# Fitting a minibinder to a polar helical surface

How does a small protein grip a surface made largely of charged and polar side chains? Such groups are already well served by water, so a binder must repay them for being buried while making use of the few nonpolar patches. That is the problem posed by this site, several helices and a loop on a Ferritin/DPS domain-containing protein from Bacillaceae.

Target sequence: MQNQHLVDFLNQQIANVSVLHVKLQRYHWYAKGPYGYVIEQYTEDLHEQLDDIKKCLGKRVLAIGGRPIAVMSKFLQEATIKEAEADDEDYEVVKTMRHDYSQLAQEIKITGIPLAKRQEDDATAGLLVDILGKLEYEAIRLSKYLIDADR

Starting binder, 77 residues: NKDGYVSVEEFIKYAKKYLKKKGYDESDKYLMKMVRRYLKLVASAHEEDNGLITKEEFKEYVKAVKQIVKMYEEQNQ

Every structure and binding outcome here is a computed prediction, and nothing has been measured. Each variant is compared with the baseline, the best design so far. Target residues are marked as such, and all others belong to the binder.

## The binder's second and third helices

Does p.Tyr38Ser + p.Glu60Trp enhance binding? Tyr38, in helix 2, rests on target Ile110, while Glu60, in helix 3, has no steady partner. No, predicted binding falls sharply, and no reliable bound arrangement emerges. Losing the ring against isoleucine is a plausible cause, but the bulky tryptophan could also be responsible.

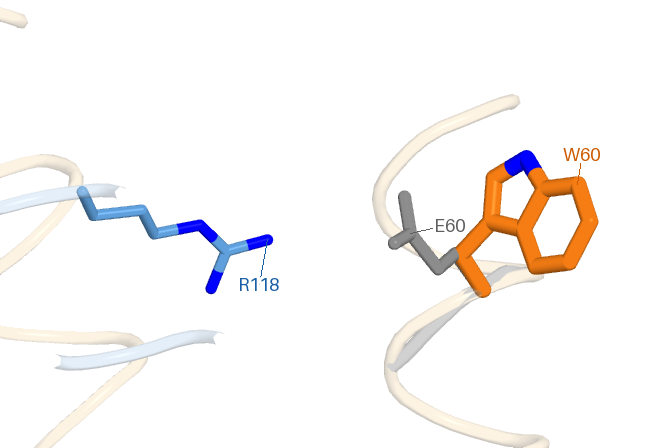
Replacement p.Glu60Trp near target Arg118, laid onto the baseline's pose, with the old side chain gray, the new one orange and target residues blue. Throughout, dashed lines are the polar contacts of just the one model drawn; only those that persist from model to model count as bonds in the text.

Does binding get worse or better with p.Gln75Ser? Gln75, late in helix 3, lies against target His99 and forms a backbone hydrogen bond with it. Most likely neither, by prediction. Serine keeps both interactions, suggesting that glutamine's length is unnecessary.

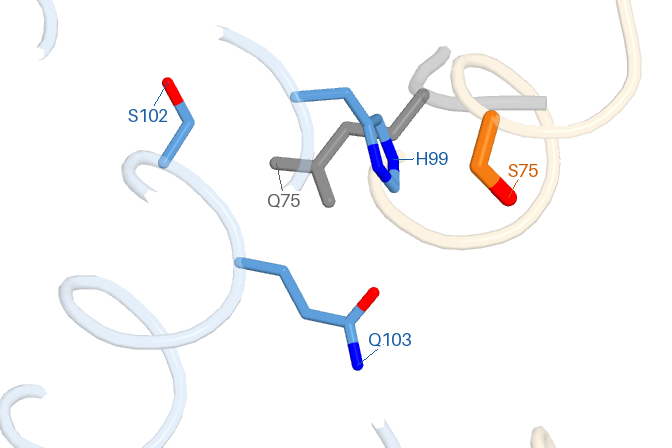
Replacement p.Gln75Ser with target His99, Ser102 and Gln103.

Is p.Ala45Ile likely to hurt the interaction? Ala45, in helix 2, sits against target Arg118. No, the predicted interaction stays about the same. Isoleucine only grazes the arginine, so its extra bulk seems to find little use. Met71 gains contact with target His99 and Ser102, without evident benefit.

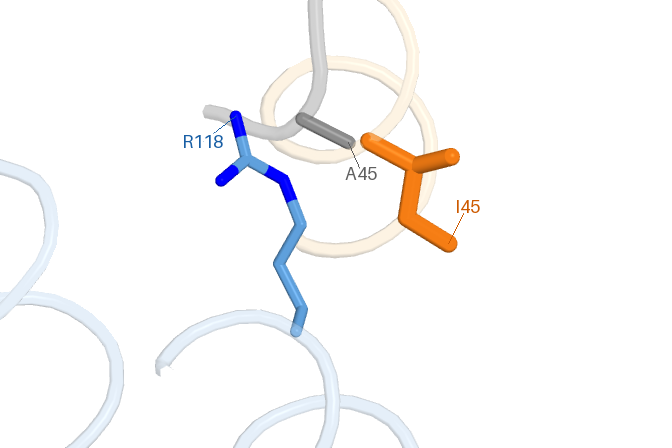
Replacement p.Ala45Ile with target Arg118.

How does p.Lys33Tyr affect recognition? Lys33, in helix 2, hydrogen-bonds to the backbone of target Gln77 and Ala79 and touches target Thr80. Predicted recognition suffers greatly, with no dependable placement of the binder. Lysine's flexible chain and ammonium group suit backbone carbonyls where a helix gives way to a loop, and a rigid ring probably cannot substitute.

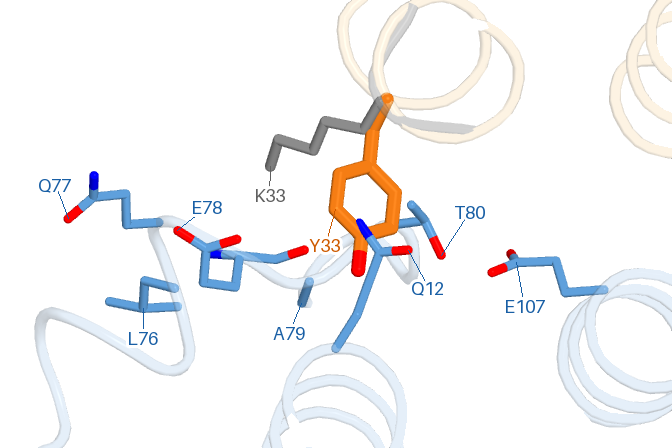
Replacement p.Lys33Tyr, laid onto the baseline's pose, near target Gln77, Ala79 and Thr80.

If p.Tyr61Leu were made, would binding suffer? Tyr61, in helix 3, only brushes target Arg118. Yes, predicted binding suffers severely, and the complex becomes uncertain. So faint a contact does not explain this; the tyrosine may instead support the binder's own fold.

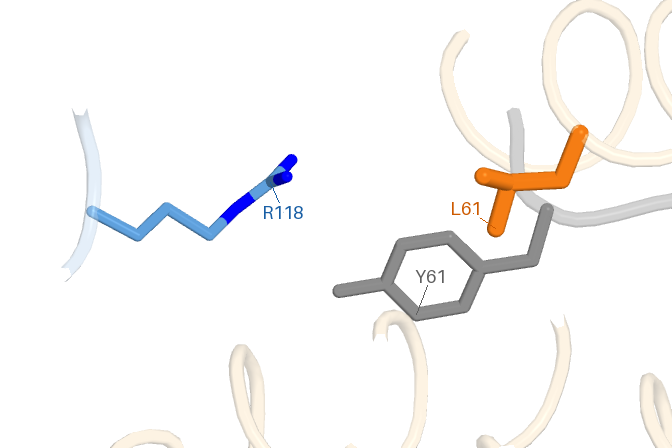
Replacement p.Tyr61Leu with target Arg118.

## The target's loop and the helix bearing His99

Does p.Gln75Gly enhance binding? The baseline is still the starting design, with Gln75 lying against target His99 and bonded to it through the backbone. Yes, it enhances predicted binding, and this variant becomes the baseline. Glycine hardly meets the histidine, but Met71 now does, Gln67 reaches target Ile110, and Lys33 trades its packing on target Thr80 for target Ala79. Removing the side chain, which serine only shortened, may let helix 3 settle more comfortably.

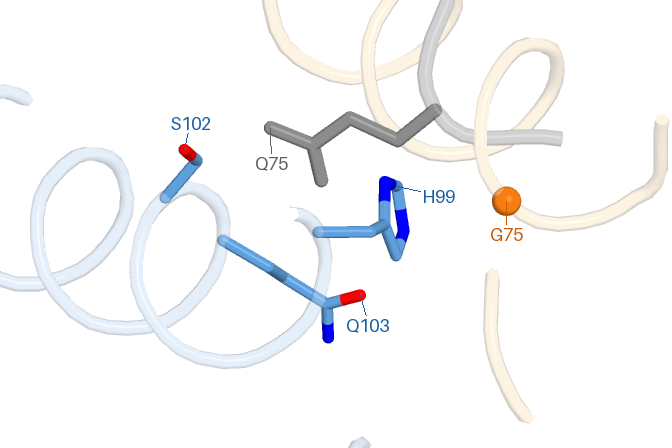
Replacement p.Gln75Gly with target His99, Ser102 and Gln103.

Is binding worse or better with p.Tyr30Trp? Tyr30, in helix 2, covers the target's loop residues Thr80, Ile81 and Lys82. Much worse, the prediction says. Tryptophan touches the same residues, but Asn76 loses its hydrogen bond to target Lys82, and Lys33 slips from target Ala79 back to target Thr80. The larger ring may crowd its neighbours.

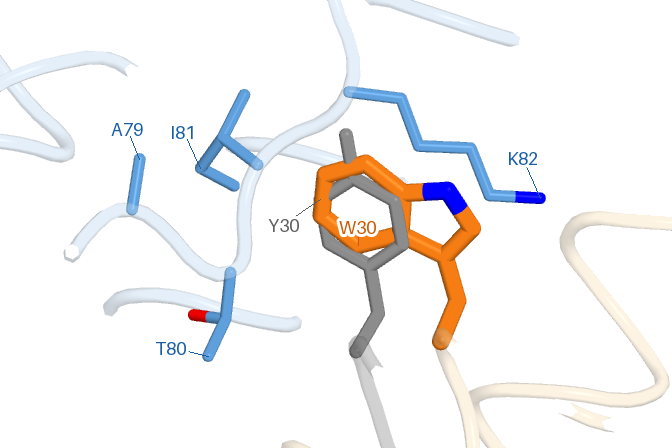
Replacement p.Tyr30Trp with target Thr80, Ile81 and Lys82.

Is p.Ile68Val + p.Met71Trp likely to hurt? Both positions lie in helix 3, with Ile68 on target Ile110 and Met71 along target His99, Ser102, Gln103 and Gln106. Yes, it is predicted to hurt badly, leaving no convincing bound structure. Valine could weaken a nonpolar contact, and tryptophan could be too bulky for methionine's space, but their effects cannot be separated.

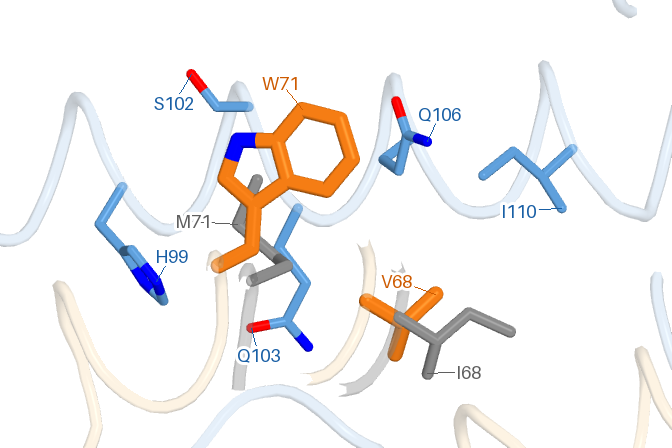
Replacements p.Ile68Val + p.Met71Trp with target His99, Gln103, Gln106 and Ile110.

What does p.Tyr30His do to recognition? The baseline still has tyrosine over target Thr80, Ile81 and Lys82. Predicted recognition improves, and histidine is carried forward. It keeps target Thr80 and Lys82 while letting go of target Ile81. Taken with the tryptophan result, this suggests that the loop prefers a compact, polar ring to broader coverage.

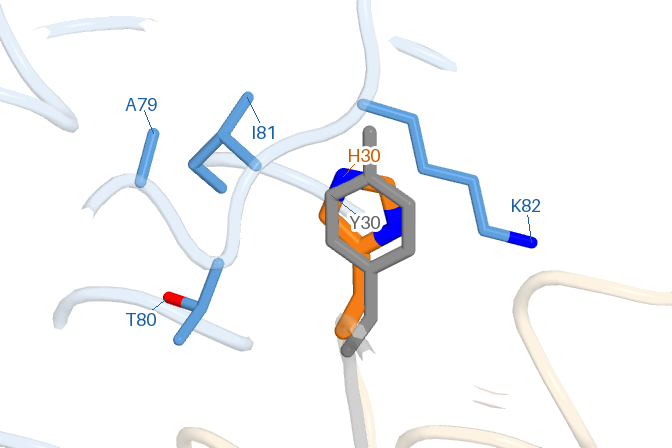
Replacement p.Tyr30His with target Thr80, Ile81 and Lys82.

## Across the helical face

Would binding suffer with p.Leu41Ala + p.Ser44Val? In helix 2, Leu41 presses on target Thr111, Pro114 and Leu115, while Ser44 skims target His5 and Leu115. No, predicted binding improves, and both replacements join the baseline. Ala41 keeps only a faint touch on target Thr111, whereas Val44 nestles against target His5 and Leu115. Arg37 gains a hydrogen bond to target Gln12, and Met34 leaves target Glu107. Shifting nonpolar bulk one turn along the helix may improve the fit, though neither replacement can be credited alone.

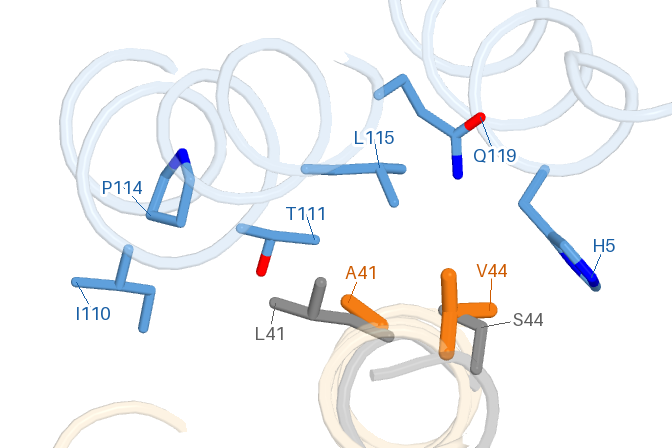
Replacements p.Leu41Ala + p.Ser44Val with target His5, Thr111, Pro114 and Leu115.

Does p.Met34Gln enhance binding? Met34, in helix 2, touches target Thr80 and Gln103. No, predicted binding is essentially unaltered, so methionine stays. Glutamine keeps those contacts and adds target Glu107, while the bond from Arg37 to target Gln12 disappears. These polar surroundings seem to accept either flexible side chain.

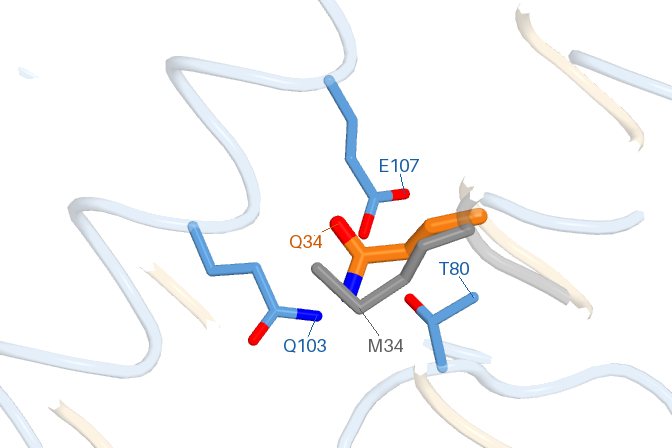
Replacement p.Met34Gln with target Thr80, Gln103 and Glu107.

Does binding get worse or better with p.Met71Tyr? Met71 runs along target His99, Ser102, Gln103 and Gln106, with a backbone hydrogen bond to the histidine. Far worse, according to the prediction. Tyrosine retains all this and adds a hydrogen bond to target Ser102. Met34 reaches target Glu107 and Ala41 reaches target Leu115, while Arg37 releases target Gln12. These contacts do not explain the drop, but a stiff ring may fit less easily than pliable methionine.

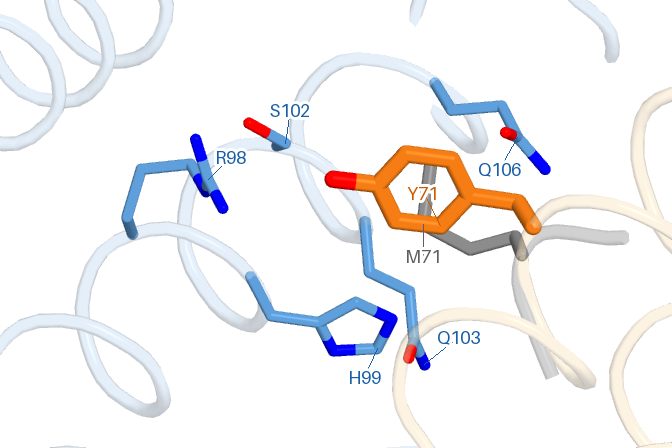
Replacement p.Met71Tyr with target His99, Ser102, Gln103 and Gln106.

Is p.Lys40Phe likely to hurt the interaction? Lys40, in helix 2, leans on target His5. Yes, the predicted interaction weakens. Phenylalanine still meets the histidine, and Arg37 again loses target Gln12. That bond also vanished harmlessly with p.Met34Gln, so a likelier reason may be that this position suits a charged, water-friendly tip.

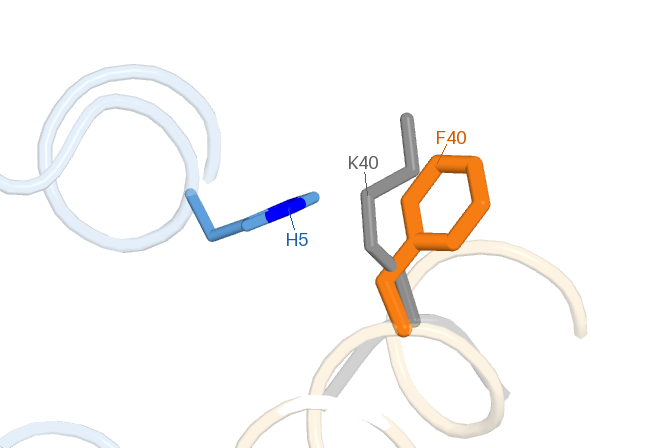
Replacement p.Lys40Phe with target His5.

How does p.Ala43Glu affect recognition? Ala43, in helix 2, makes no lasting contact with the target. Predicted recognition looks essentially the same. Glutamate finds no partner either, presumably because it points away from the interface.

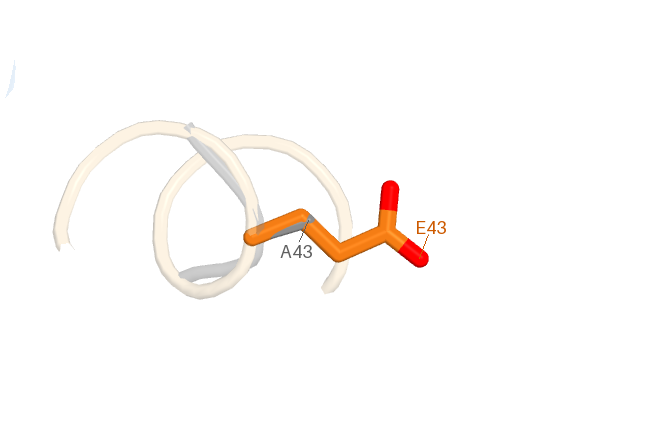
Replacement p.Ala43Glu, with no target residue close enough to be drawn.

## Beside target His99 and Lys82

If p.Gly75Asn + p.Gln77Glu were made, would binding suffer? In the baseline, Gly75 has a backbone hydrogen bond to target His99, and the binder's Gln77, just beyond helix 3, brushes target Lys95. Yes, predicted binding suffers heavily. Asparagine keeps the backbone bond and adds packing and a further hydrogen bond with the histidine, while glutamate finds no steady partner. Met34 regains target Glu107, and Arg37 loses target Gln12. Restoring bulk at 75 may undo glycine's advantage, though the new negative charge could also be to blame.

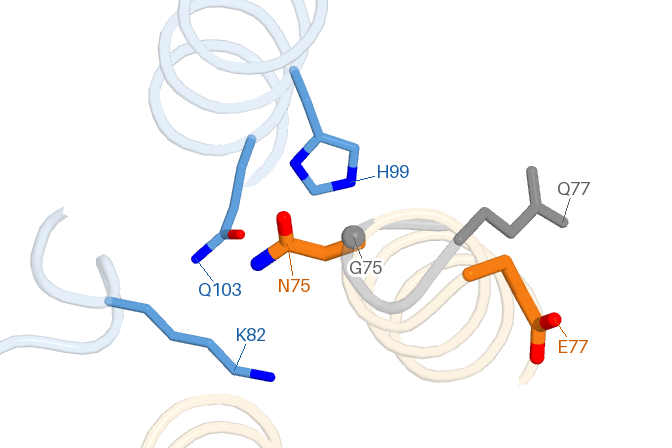
Replacements p.Gly75Asn + p.Gln77Glu with target Lys82, His99 and Gln103.

Does p.Asn76Tyr + p.Gln77Thr enhance binding? Asn76, at the tip of helix 3, hydrogen-bonds to target Lys82, and the binder's Gln77 lightly touches target Lys95. No, it reduces predicted binding. Tyrosine lies against target Lys82 without that hydrogen bond, threonine makes no steady contact, and Arg37 loses target Gln12. Packing may be a poor substitute for an amide oxygen facing lysine, although neither replacement is tested alone.

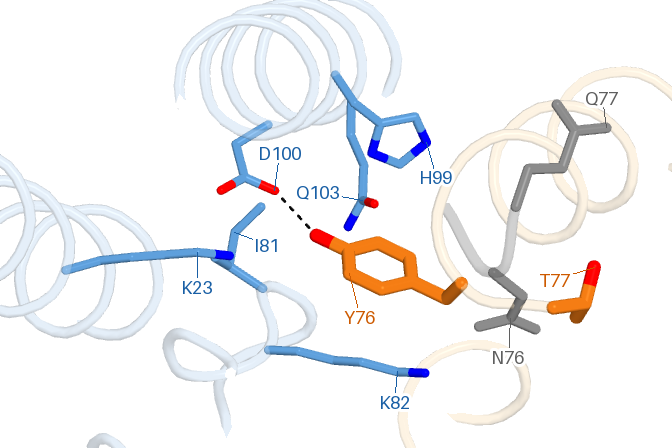
Replacements p.Asn76Tyr + p.Gln77Thr with target Lys82, His99 and Gln103.

## What this target wants

The best design carries p.Tyr30His + p.Leu41Ala + p.Ser44Val + p.Gln75Gly. It is predicted to bind far better than the starting design, with a confidently modelled interface.

Final binder: NKDGYVSVEEFIKYAKKYLKKKGYDESDKHLMKMVRRYLKAVAVAHEEDNGLITKEEFKEYVKAVKQIVKMYEEGNQ

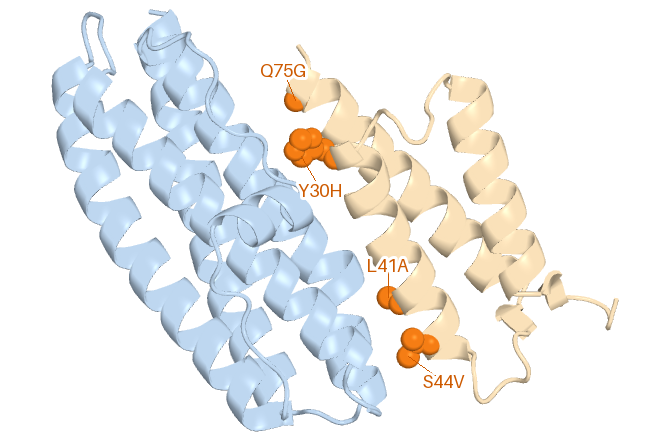
The whole final complex, with the target pale blue, the binder pale orange and side chains that differ from the start as orange spheres.

At the target's loop, the predictions favor compact histidine at 30, lysine at 33 to reach the backbone, and asparagine at 76 facing target Lys82. Along helix 2, they favor lysine at 40 and the pairing of Ala41 with Val44, which covers target His5 and Leu115. Position 34 accepts methionine or glutamine. Arg37 forms a modelled salt bridge with target Asp8 and packs on target Phe9, but is never itself varied.

Tyr38 and Ile68 give target Ile110 nonpolar company, although each is replaced only as part of a pair. Beside target His99, the predictions favor flexible methionine at 71 and no side chain at 75. They also favor keeping Tyr61 despite its faint contact, while the replacements at 43 and 45 matter little.

Above all, the predictions argue against tryptophan at 30 and aromatic rings at 33, 40 and 71. On this largely polar surface, they favor side chains that fit the available space, even when a larger one would touch more.